# Designing a minibinder against a TusA family sulfurtransferase

The target is a sulfurtransferase of the TusA family from Gammaproteobacteria.

Target sequence: MVAHTKRDDAVFLDATGLRCPMPLLKAKKALNEIEPGTRLRVVATDPGSVRDFAVFSEQSGHALLESAEQDGRYTYLLEKRARQRA

The starting design is a minibinder of 93 residues: SPAEQAAEEAEIEEELPEAEDEIAEADPDDPEENEIIASLFLRIIQNALKMSKRIQRAVRNAARRIARRNPKAARIAMRKFRRWARRNGVSHQ

Computed backbone of the complex, before any changes:
Amino acid sequence: MVAHTKRDDAVFLDATGLRCPMPLLKAKKALNEIEPGTRLRVVATDPGSVRDFAVFSEQSGHALLESAEQDGRYTYLLEKRARQRA
Amino acid sequence: SPAEQAAEEAEIEEELPEAEDEIAEADPDDPEENEIIASLFLRIIQNALKMSKRIQRAVRNAARRIARRNPKAARIAMRKFRRWARRNGVSHQ
């Protein structure tokens, strides 16, 4: 757990300048390194990443909480799937 | 355009070794992960087929290295590739 948790306290991944499917491959690696329930924010510039992250969320079960575009930058907020052993 | 294609091929050449390592390092005992990573590798192959023979060779060589390091993911990717190739009329070598 990070030292303090805020509403936007997500791990950040800069995937700008990368072509598909590289933003998604890096996001998958980052998700493997964080705890369930932790969020990952990704910024990319390849418009094809929109479909990549939507398909990945469906395949993996990681929640795609935000998908937005502004000025040629695409931002995604993913939440690592919580494994229920509660 | 030729300049756009050259830039795209340079990006793939620069990123391919990192992509290879991430695909090969996937957990072979996690079937959901292997399906995801195989799908990603298939996309790399599909893109390469539209590019120069130099890029196609680089991707083929990466595929051989992945198959040695993560044979489960490689088998899934090859199965997906053959299915895709039949549906799209692409001859397999």

The site on the target comprises a loop from Gly17 to Pro21, a helical stretch from Met22 to Asn32, and another bearing Asp52, Phe56, Gln59 and Ser60. The binder meets it with its first two helices. All structures and outcomes here are computed predictions about that interface, not measurements.

## Round 1: isoleucine 36 to asparagine

Ile36, in the binder's second helix, rests against the target's Lys28, Phe56, Gln59 and Ser60. Would swapping the starting design for the asparagine variant improve predicted binding?

No, it is a setback. The variant cannot be placed reliably on the target, probably because a polar amide is a poor replacement for hydrocarbon beside Phe56.

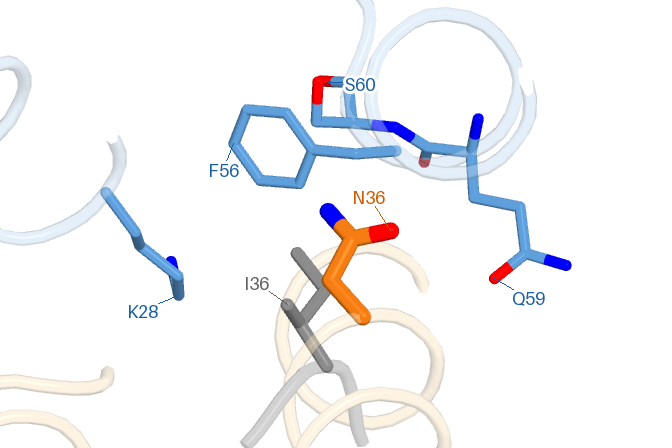
Isoleucine 36 to asparagine, with the old side chain gray, the new one orange, and target Lys28, Phe56, Gln59 and Ser60 blue. Only one of the repeated predictions is pictured each time, with dashes for its possible hydrogen bonds; the text follows the consensus of the predictions, so the two can differ.

## Round 2: glutamate 15 to tryptophan, glutamate 18 to tyrosine

In the binder's first helix, Glu15 lies against target Met22, and Glu18 forms a salt bridge with target Lys26. Would two aromatic replacements hurt how the binder sticks?

No, they likely have no real effect, and the starting design stays. Trp15 still meets Met22, while Tyr18 finds no lasting partner, so the extra bulk seems to add little.

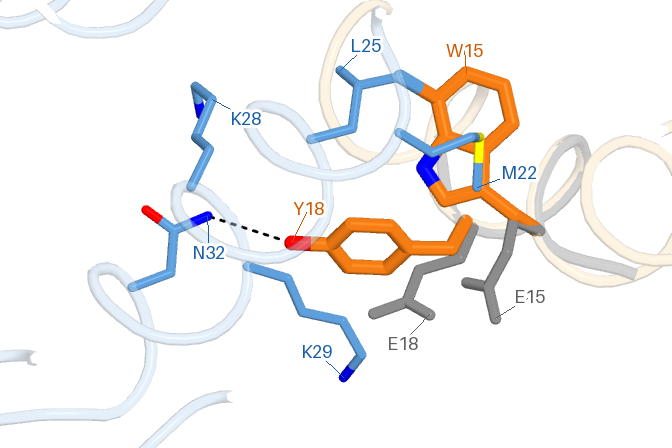
Glutamate 15 to tryptophan and glutamate 18 to tyrosine near target Met22, Leu25 and Lys29, with the old binder laid onto the new pose.

## Round 3: arginine 43 to methionine

Arg43, in the binder's second helix, pairs with target Asp52 but sits near the like charge of target Arg51. Does the methionine variant retain, exceed or fall short of the starting design's binding?

It is predicted to retain it, and is not carried forward. Met43 leans on target Pro21 and Leu24, and binder Glu15 gains a salt bridge to target Lys26. These contacts and the relief of repulsion may offset the lost ion pair.

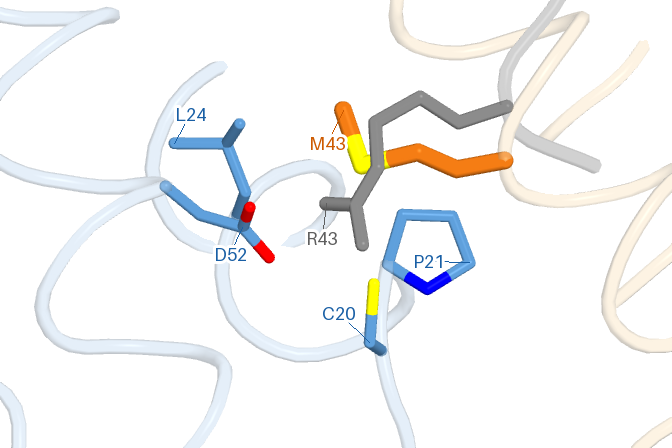
Arginine 43 to methionine, with target Cys20, Pro21, Leu24 and Asp52.

## Round 4: glutamate 18 to tyrosine

This time binder Glu18, the partner of target Lys26, changes alone. Does the tyrosine variant have less affinity than the starting design?

No, its predicted affinity is about the same, so nothing is adopted. Tyr18 only grazes target Lys29, which suggests that the salt bridge it removes contributes little.

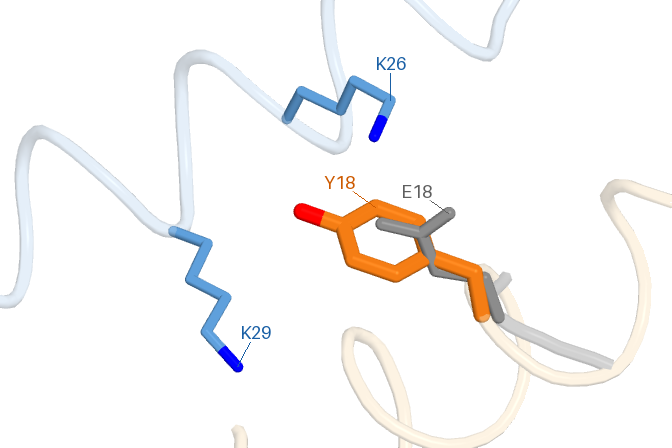
Glutamate 18 to tyrosine, with target Lys26 and Lys29.

## Round 5: glutamate 18 to alanine

Alanine cuts binder Glu18 back to a methyl group, removing the carboxylate that reaches target Lys26. Might this variant be expected to bind more poorly?

No, binding should be similar, and the starting design remains. Ala18 makes no consistent contact with the target. Exposed salt bridges often yield little because water competes for both charges, and that may apply here.

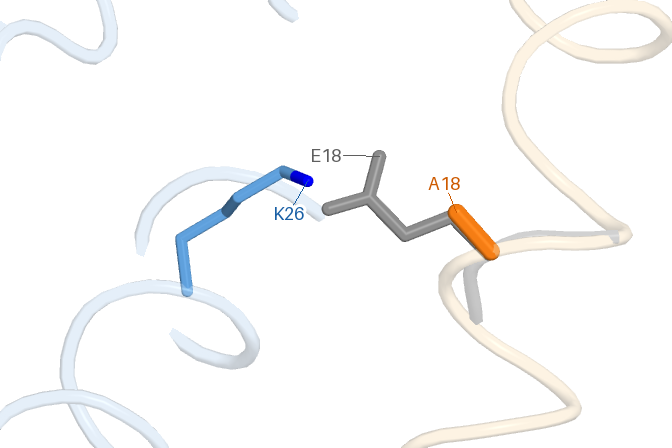
Glutamate 18 to alanine, with target Lys26.

## Round 6: leucine 40 to threonine

Leu40, in the binder's second helix, nestles against target Leu24 and Leu25. How is predicted binding affected by threonine?

Negatively, and the substitution is dropped. No dependable bound arrangement emerges. Threonine is shorter and partly polar, so it probably covers the two target leucines less well.

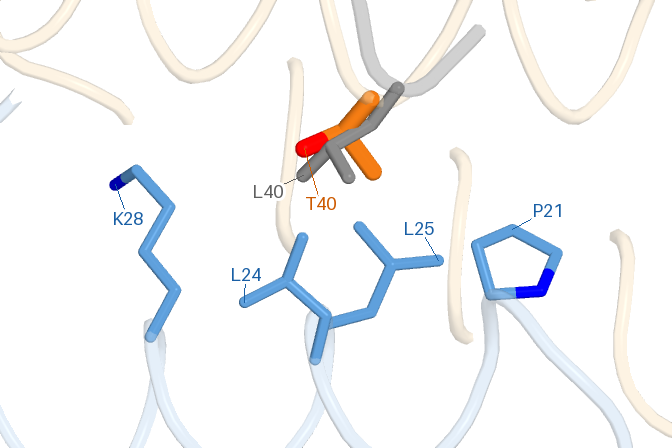
Leucine 40 to threonine, with target Pro21, Leu24, Leu25 and Lys28.

## Round 7: glutamate 18 to isoleucine, arginine 43 to glutamine

Binder Glu18 and Arg43 form salt bridges with target Lys26 and Asp52, respectively. Would trading the starting design for a variant with neither charge improve its hold?

No, it is predicted to be a lateral change, and is set aside. Ile18 has no steady partner, and Gln43 touches target Pro21. Both bridges appear dispensable in this design.

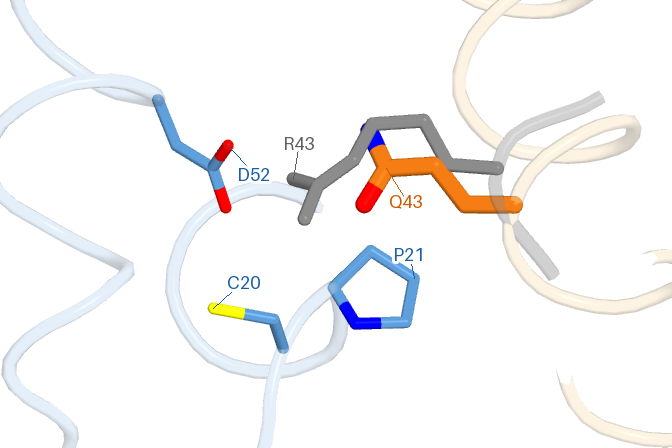
Arginine 43 to glutamine, with target Cys20, Pro21 and Asp52.

## Round 8: glutamate 15 to proline, glutamate 33 to aspartate

Binder Glu15 touches target Met22. In the second helix, Glu33 lies along target Lys28, pairs with its charge and hydrogen-bonds to target Asn32. Would these substitutions hurt binding?

Yes, they are predicted to hurt, and both are discarded. The binder's placement becomes uncertain. Proline may disrupt the first helix, and aspartate may be too short for Glu33's partners, but the two effects cannot be separated.

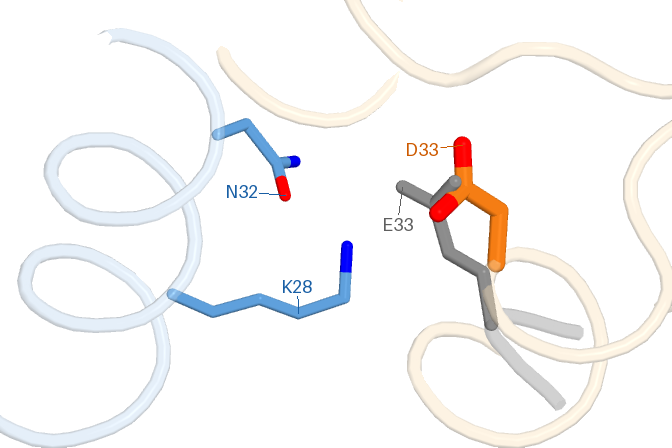
Glutamate 33 to aspartate near target Lys28 and Asn32, with the variant laid onto the earlier pose.

## Round 9: isoleucine 23 to glutamate, isoleucine 36 to tyrosine

Ile23, in the binder's first helix, just brushes target Leu25, while Ile36 fills the patch around target Phe56. Does this variant match, exceed or fall short of the starting design?

Its predicted binding falls far short, and it is rejected. There is no trustworthy pose to inspect. Tyrosine may crowd the patch, and a charge at position 23 may disturb the binder's own packing.

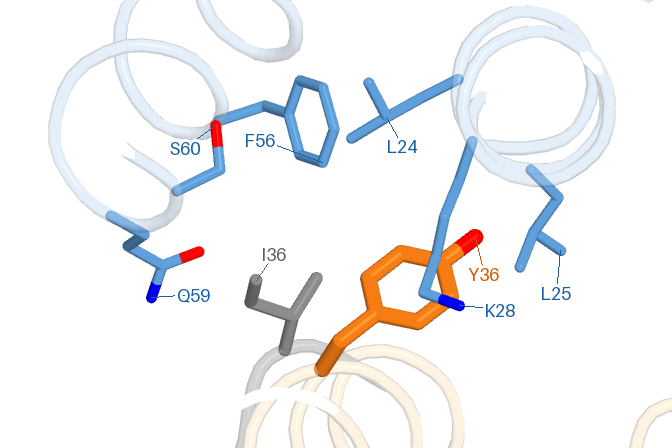
Isoleucine 36 to tyrosine, overlaid on the earlier pose, with target Lys28, Phe56, Gln59 and Ser60.

## Round 10: glutamate 11 to phenylalanine, alanine 19 to glutamate

On the binder's first helix, Glu11 lies against target Arg19 in a salt bridge, and Ala19 scarcely reaches target Met22 and Leu25. Does this variant retain less affinity?

No, computed affinity holds level, and the starting design stays. Phe11 gives up the arginine and only skims Met22, while binder Glu19 settles against Met22 and Leu25. A loss and a gain may cancel.

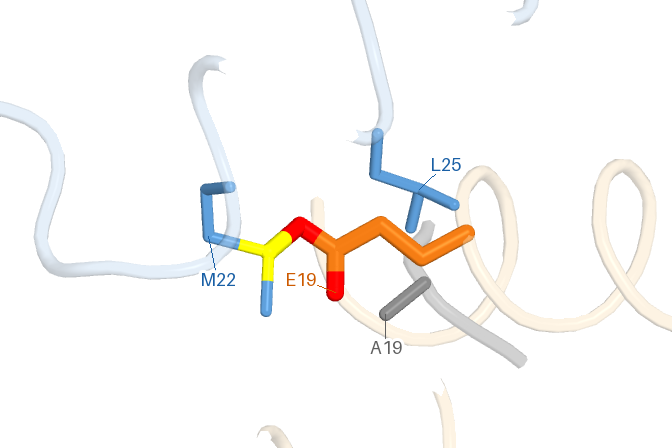
Alanine 19 to glutamate, with target Met22 and Leu25.

## Round 11: glutamate 8 to tryptophan, leucine 40 to arginine

Glu8, in the binder's first helix, also pairs with target Arg19, and Leu40 covers target Leu24 and Leu25. Might this variant bind more poorly?

Yes, poorer binding is expected, so neither substitution is kept. The modelled complex is unreliable. A charge against two leucines is a plausible cause, in keeping with round 6, though losing Glu8 could also matter.

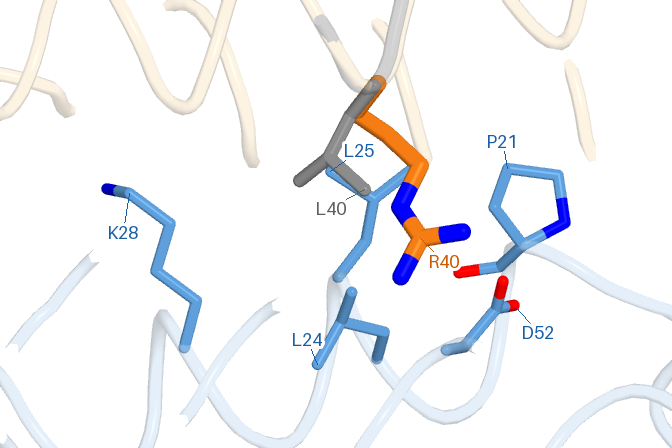
Leucine 40 to arginine, overlaid on the earlier pose, with target Pro21, Leu24, Leu25 and Asp52.

## Round 12: arginine 43 to alanine

Binder Arg43 reaches target Asp52 with a long, charged side chain. How is binding affected by trimming it to alanine?

Hardly at all in the prediction, and arginine stays. Ala43 contacts target Pro21. As with methionine and glutamine, losing the attraction to Asp52 may be balanced by escaping target Arg51.

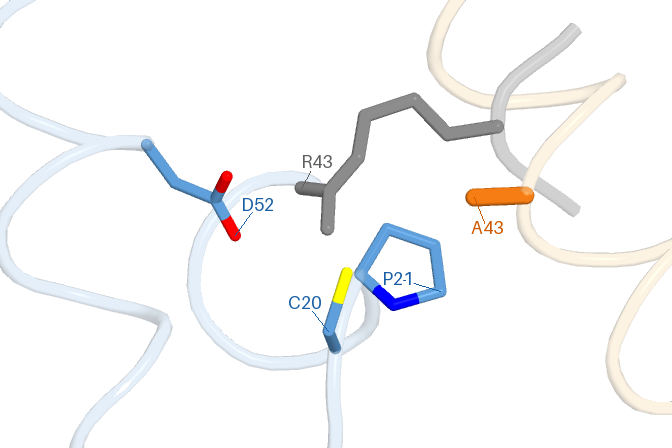
Arginine 43 to alanine, with target Cys20, Pro21 and Asp52.

## Round 13: glutamate 32 to threonine

Glu32, in the binder's second helix, has only glancing contact with target Arg81. Would switching to the threonine variant improve binding?

Yes, an improvement is predicted, and this becomes the best design so far. Thr32 itself merely brushes target Gln59. Elsewhere, binder Glu11 gains contact with target Leu18 and a hydrogen bond to the backbone of target Arg19. Binder Glu15 pairs with target Lys26, while Leu40 loses target Leu25. The threonine's own contacts do not explain the gain, which may reflect a small shift in how the binder sits.

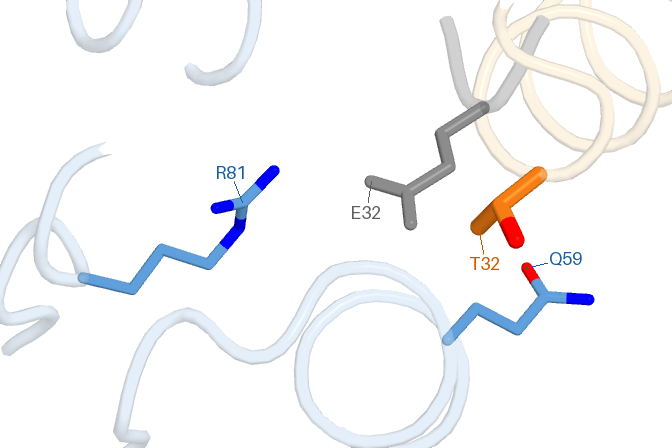
Glutamate 32 to threonine, with target Gln59 and Arg81.

## Round 14: glutamate 22 to aspartate

In the Thr32 design, Glu22 of the first helix touches target Leu25 and Lys29, forms a salt bridge with Lys28 and hydrogen-bonds to the target's Asn32. Would shortening it hurt binding?

Yes, it is predicted to hurt, so glutamate stays. Asp22 keeps only Lys29. Binder Leu40 regains target Leu25, but Glu11 loses its backbone hydrogen bond. Since the charge is unchanged, reach is probably what counts.

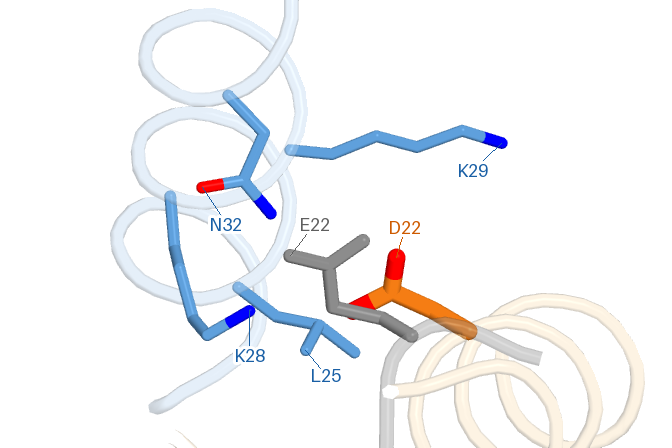
Glutamate 22 to aspartate, with target Leu25, Lys28, Lys29 and Asn32.

## Round 15: glutamate 11 to tyrosine, arginine 43 to leucine

Binder Glu11 holds the target loop at Leu18 and the Arg19 backbone, while Arg43 contacts target Pro21 and Asp52. Does this variant retain, exceed or fall short of the binding of the best design so far?

It is predicted to fall far short, and is dropped. Tyr11 touches target Leu18 and Met22 without the hydrogen bond, and Leu43 keeps only Pro21. Binder Glu22 and Ile44 also lose target Leu25 and Met22, respectively. Both positions tolerate other substitutions in the starting design, so the cost may arise from this pairing, or from greater reliance on Glu11 in the Thr32 design.

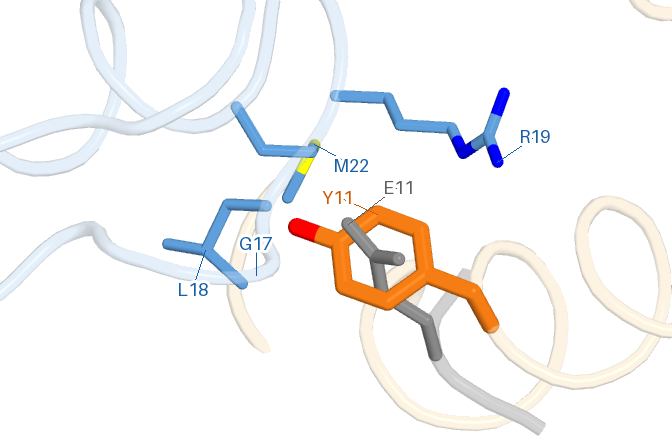
Glutamate 11 to tyrosine, with target Gly17, Leu18, Arg19 and Met22.

## Round 16: isoleucine 36 to tyrosine, isoleucine 44 to tyrosine

In the binder's second helix, Ile36 meets target Phe56, Gln59 and Ser60, and Ile44 meets target Pro21 and Met22. Does the double tyrosine variant retain less affinity?

Yes, far less by prediction, and the Thr32 design stands. No convincing docked position appears. The rings may be too bulky, as suspected in round 9, although neither round tests Tyr36 alone.

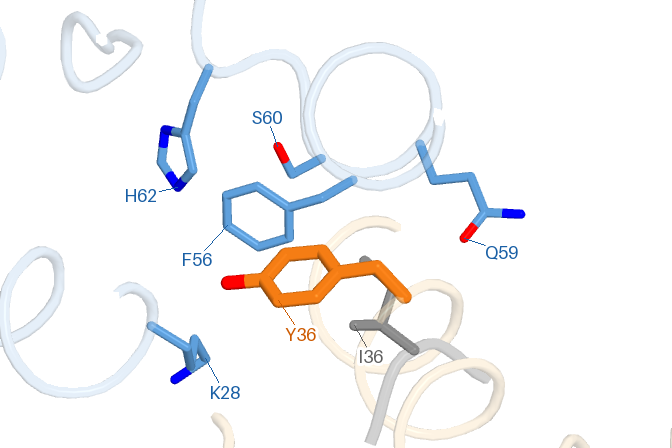
Isoleucine 36 to tyrosine, with target Phe56, Gln59, Ser60 and His62.

## Round 17: glutamate 15 to histidine, glutamate 18 to isoleucine

Both binder glutamates now pair with target Lys26; Glu15 also touches target Met22, and Glu18 target Lys29. Might replacing both weaken binding?

No, the variant should bind far better, and it becomes the best design so far. His15 lies against Met22 and Lys26, Ile18 against target Leu25 and Lys29, and binder Glu11 gains Met22. Packing along this target helix may be worth more than the salt bridges. Yet Ile18 finds no partner in round 7, so any benefit from it probably depends on its surroundings.

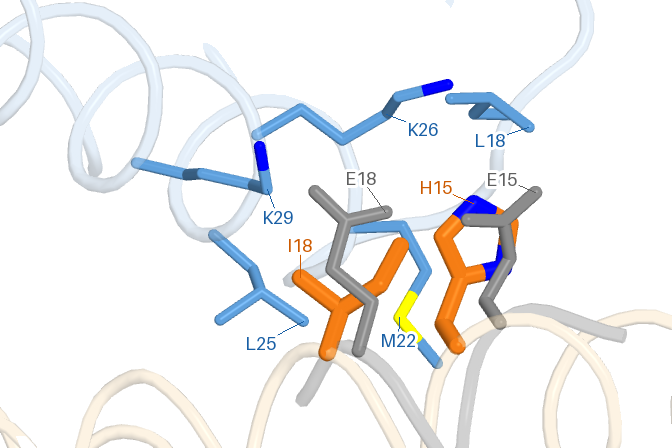
Glutamate 15 to histidine and glutamate 18 to isoleucine, with target Met22, Leu25, Lys26 and Lys29.

## Round 18: histidine 15 to methionine, alanine 19 to leucine

Binder His15 contacts target Met22 and Lys26, and Ala19 now rests on target Leu25. How is predicted binding affected by these substitutions?

Positively, and both are kept. Met15 spans target Pro21, Met22 and Leu25, while Leu19 stays against Leu25. Binder Glu14 picks up Met22 and a salt bridge to Lys26, though Ile37 loses target Lys28. The pair probably covers the target's nonpolar surface more fully.

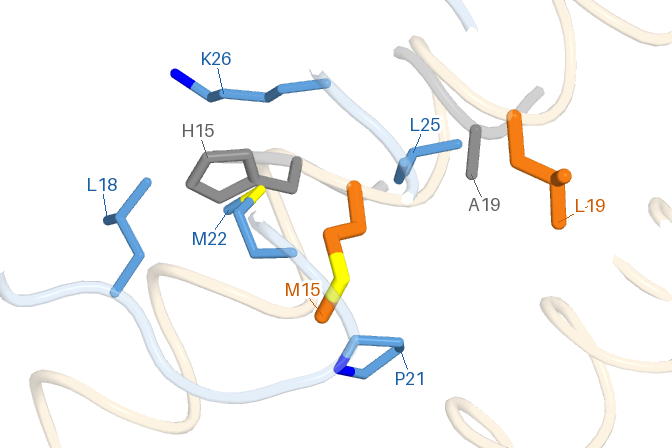
Histidine 15 to methionine and alanine 19 to leucine, with target Pro21, Met22, Leu25 and Lys26.

## The resulting design and what the target wants

The best design overall comes from round 18. It carries Met15, Ile18, Leu19 and Thr32, and is predicted to bind far better than the start, with a confidently modelled interface.

Final sequence: SPAEQAAEEAEIEEMLPILEDEIAEADPDDPTENEIIASLFLRIIQNALKMSKRIQRAVRNAARRIARRNPKAARIAMRKFRRWARRNGVSHQ

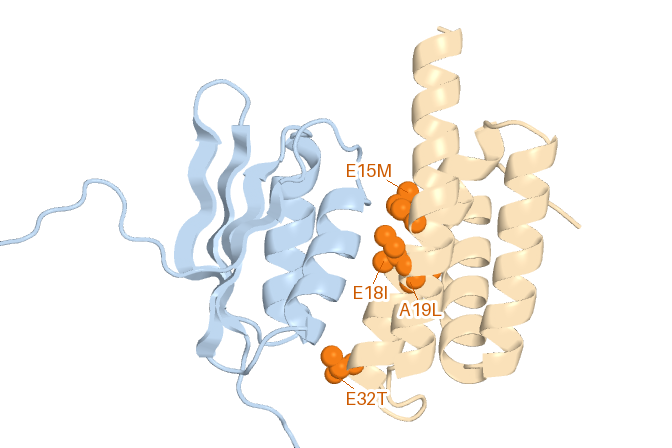
The final complex, with the target pale blue, the binder pale orange and side chains that differ from the start as orange spheres.

The predictions favor nonpolar side chains over the target's Pro21, Met22, Leu24 and Leu25. The binder supplies Leu40 together with Met15, Ile18 and Leu19, three residues whose individual contributions remain unresolved. Beside target Phe56, the favored choice is a medium-sized aliphatic residue, Ile36.

Around this core, the predictions favor a full-length glutamate at binder position 22, reaching target Lys28 and Asn32, and threonine over glutamate at binder position 32. In the final model, binder Glu8 and Glu11 pair with target Arg19, Glu14 with Lys26 and Glu33 with Lys28, while binder Asn47 hydrogen-bonds to the backbone of target Cys20. Binder position 43 is permissive, at least in the starting design.

The predictions argue against small polar residues at binder positions 36 and 40, and against shortening Glu22. On the weaker evidence of paired substitutions, they also discourage tyrosine at 11, 36 or 44, a charge at 23 or 40, and proline at 15.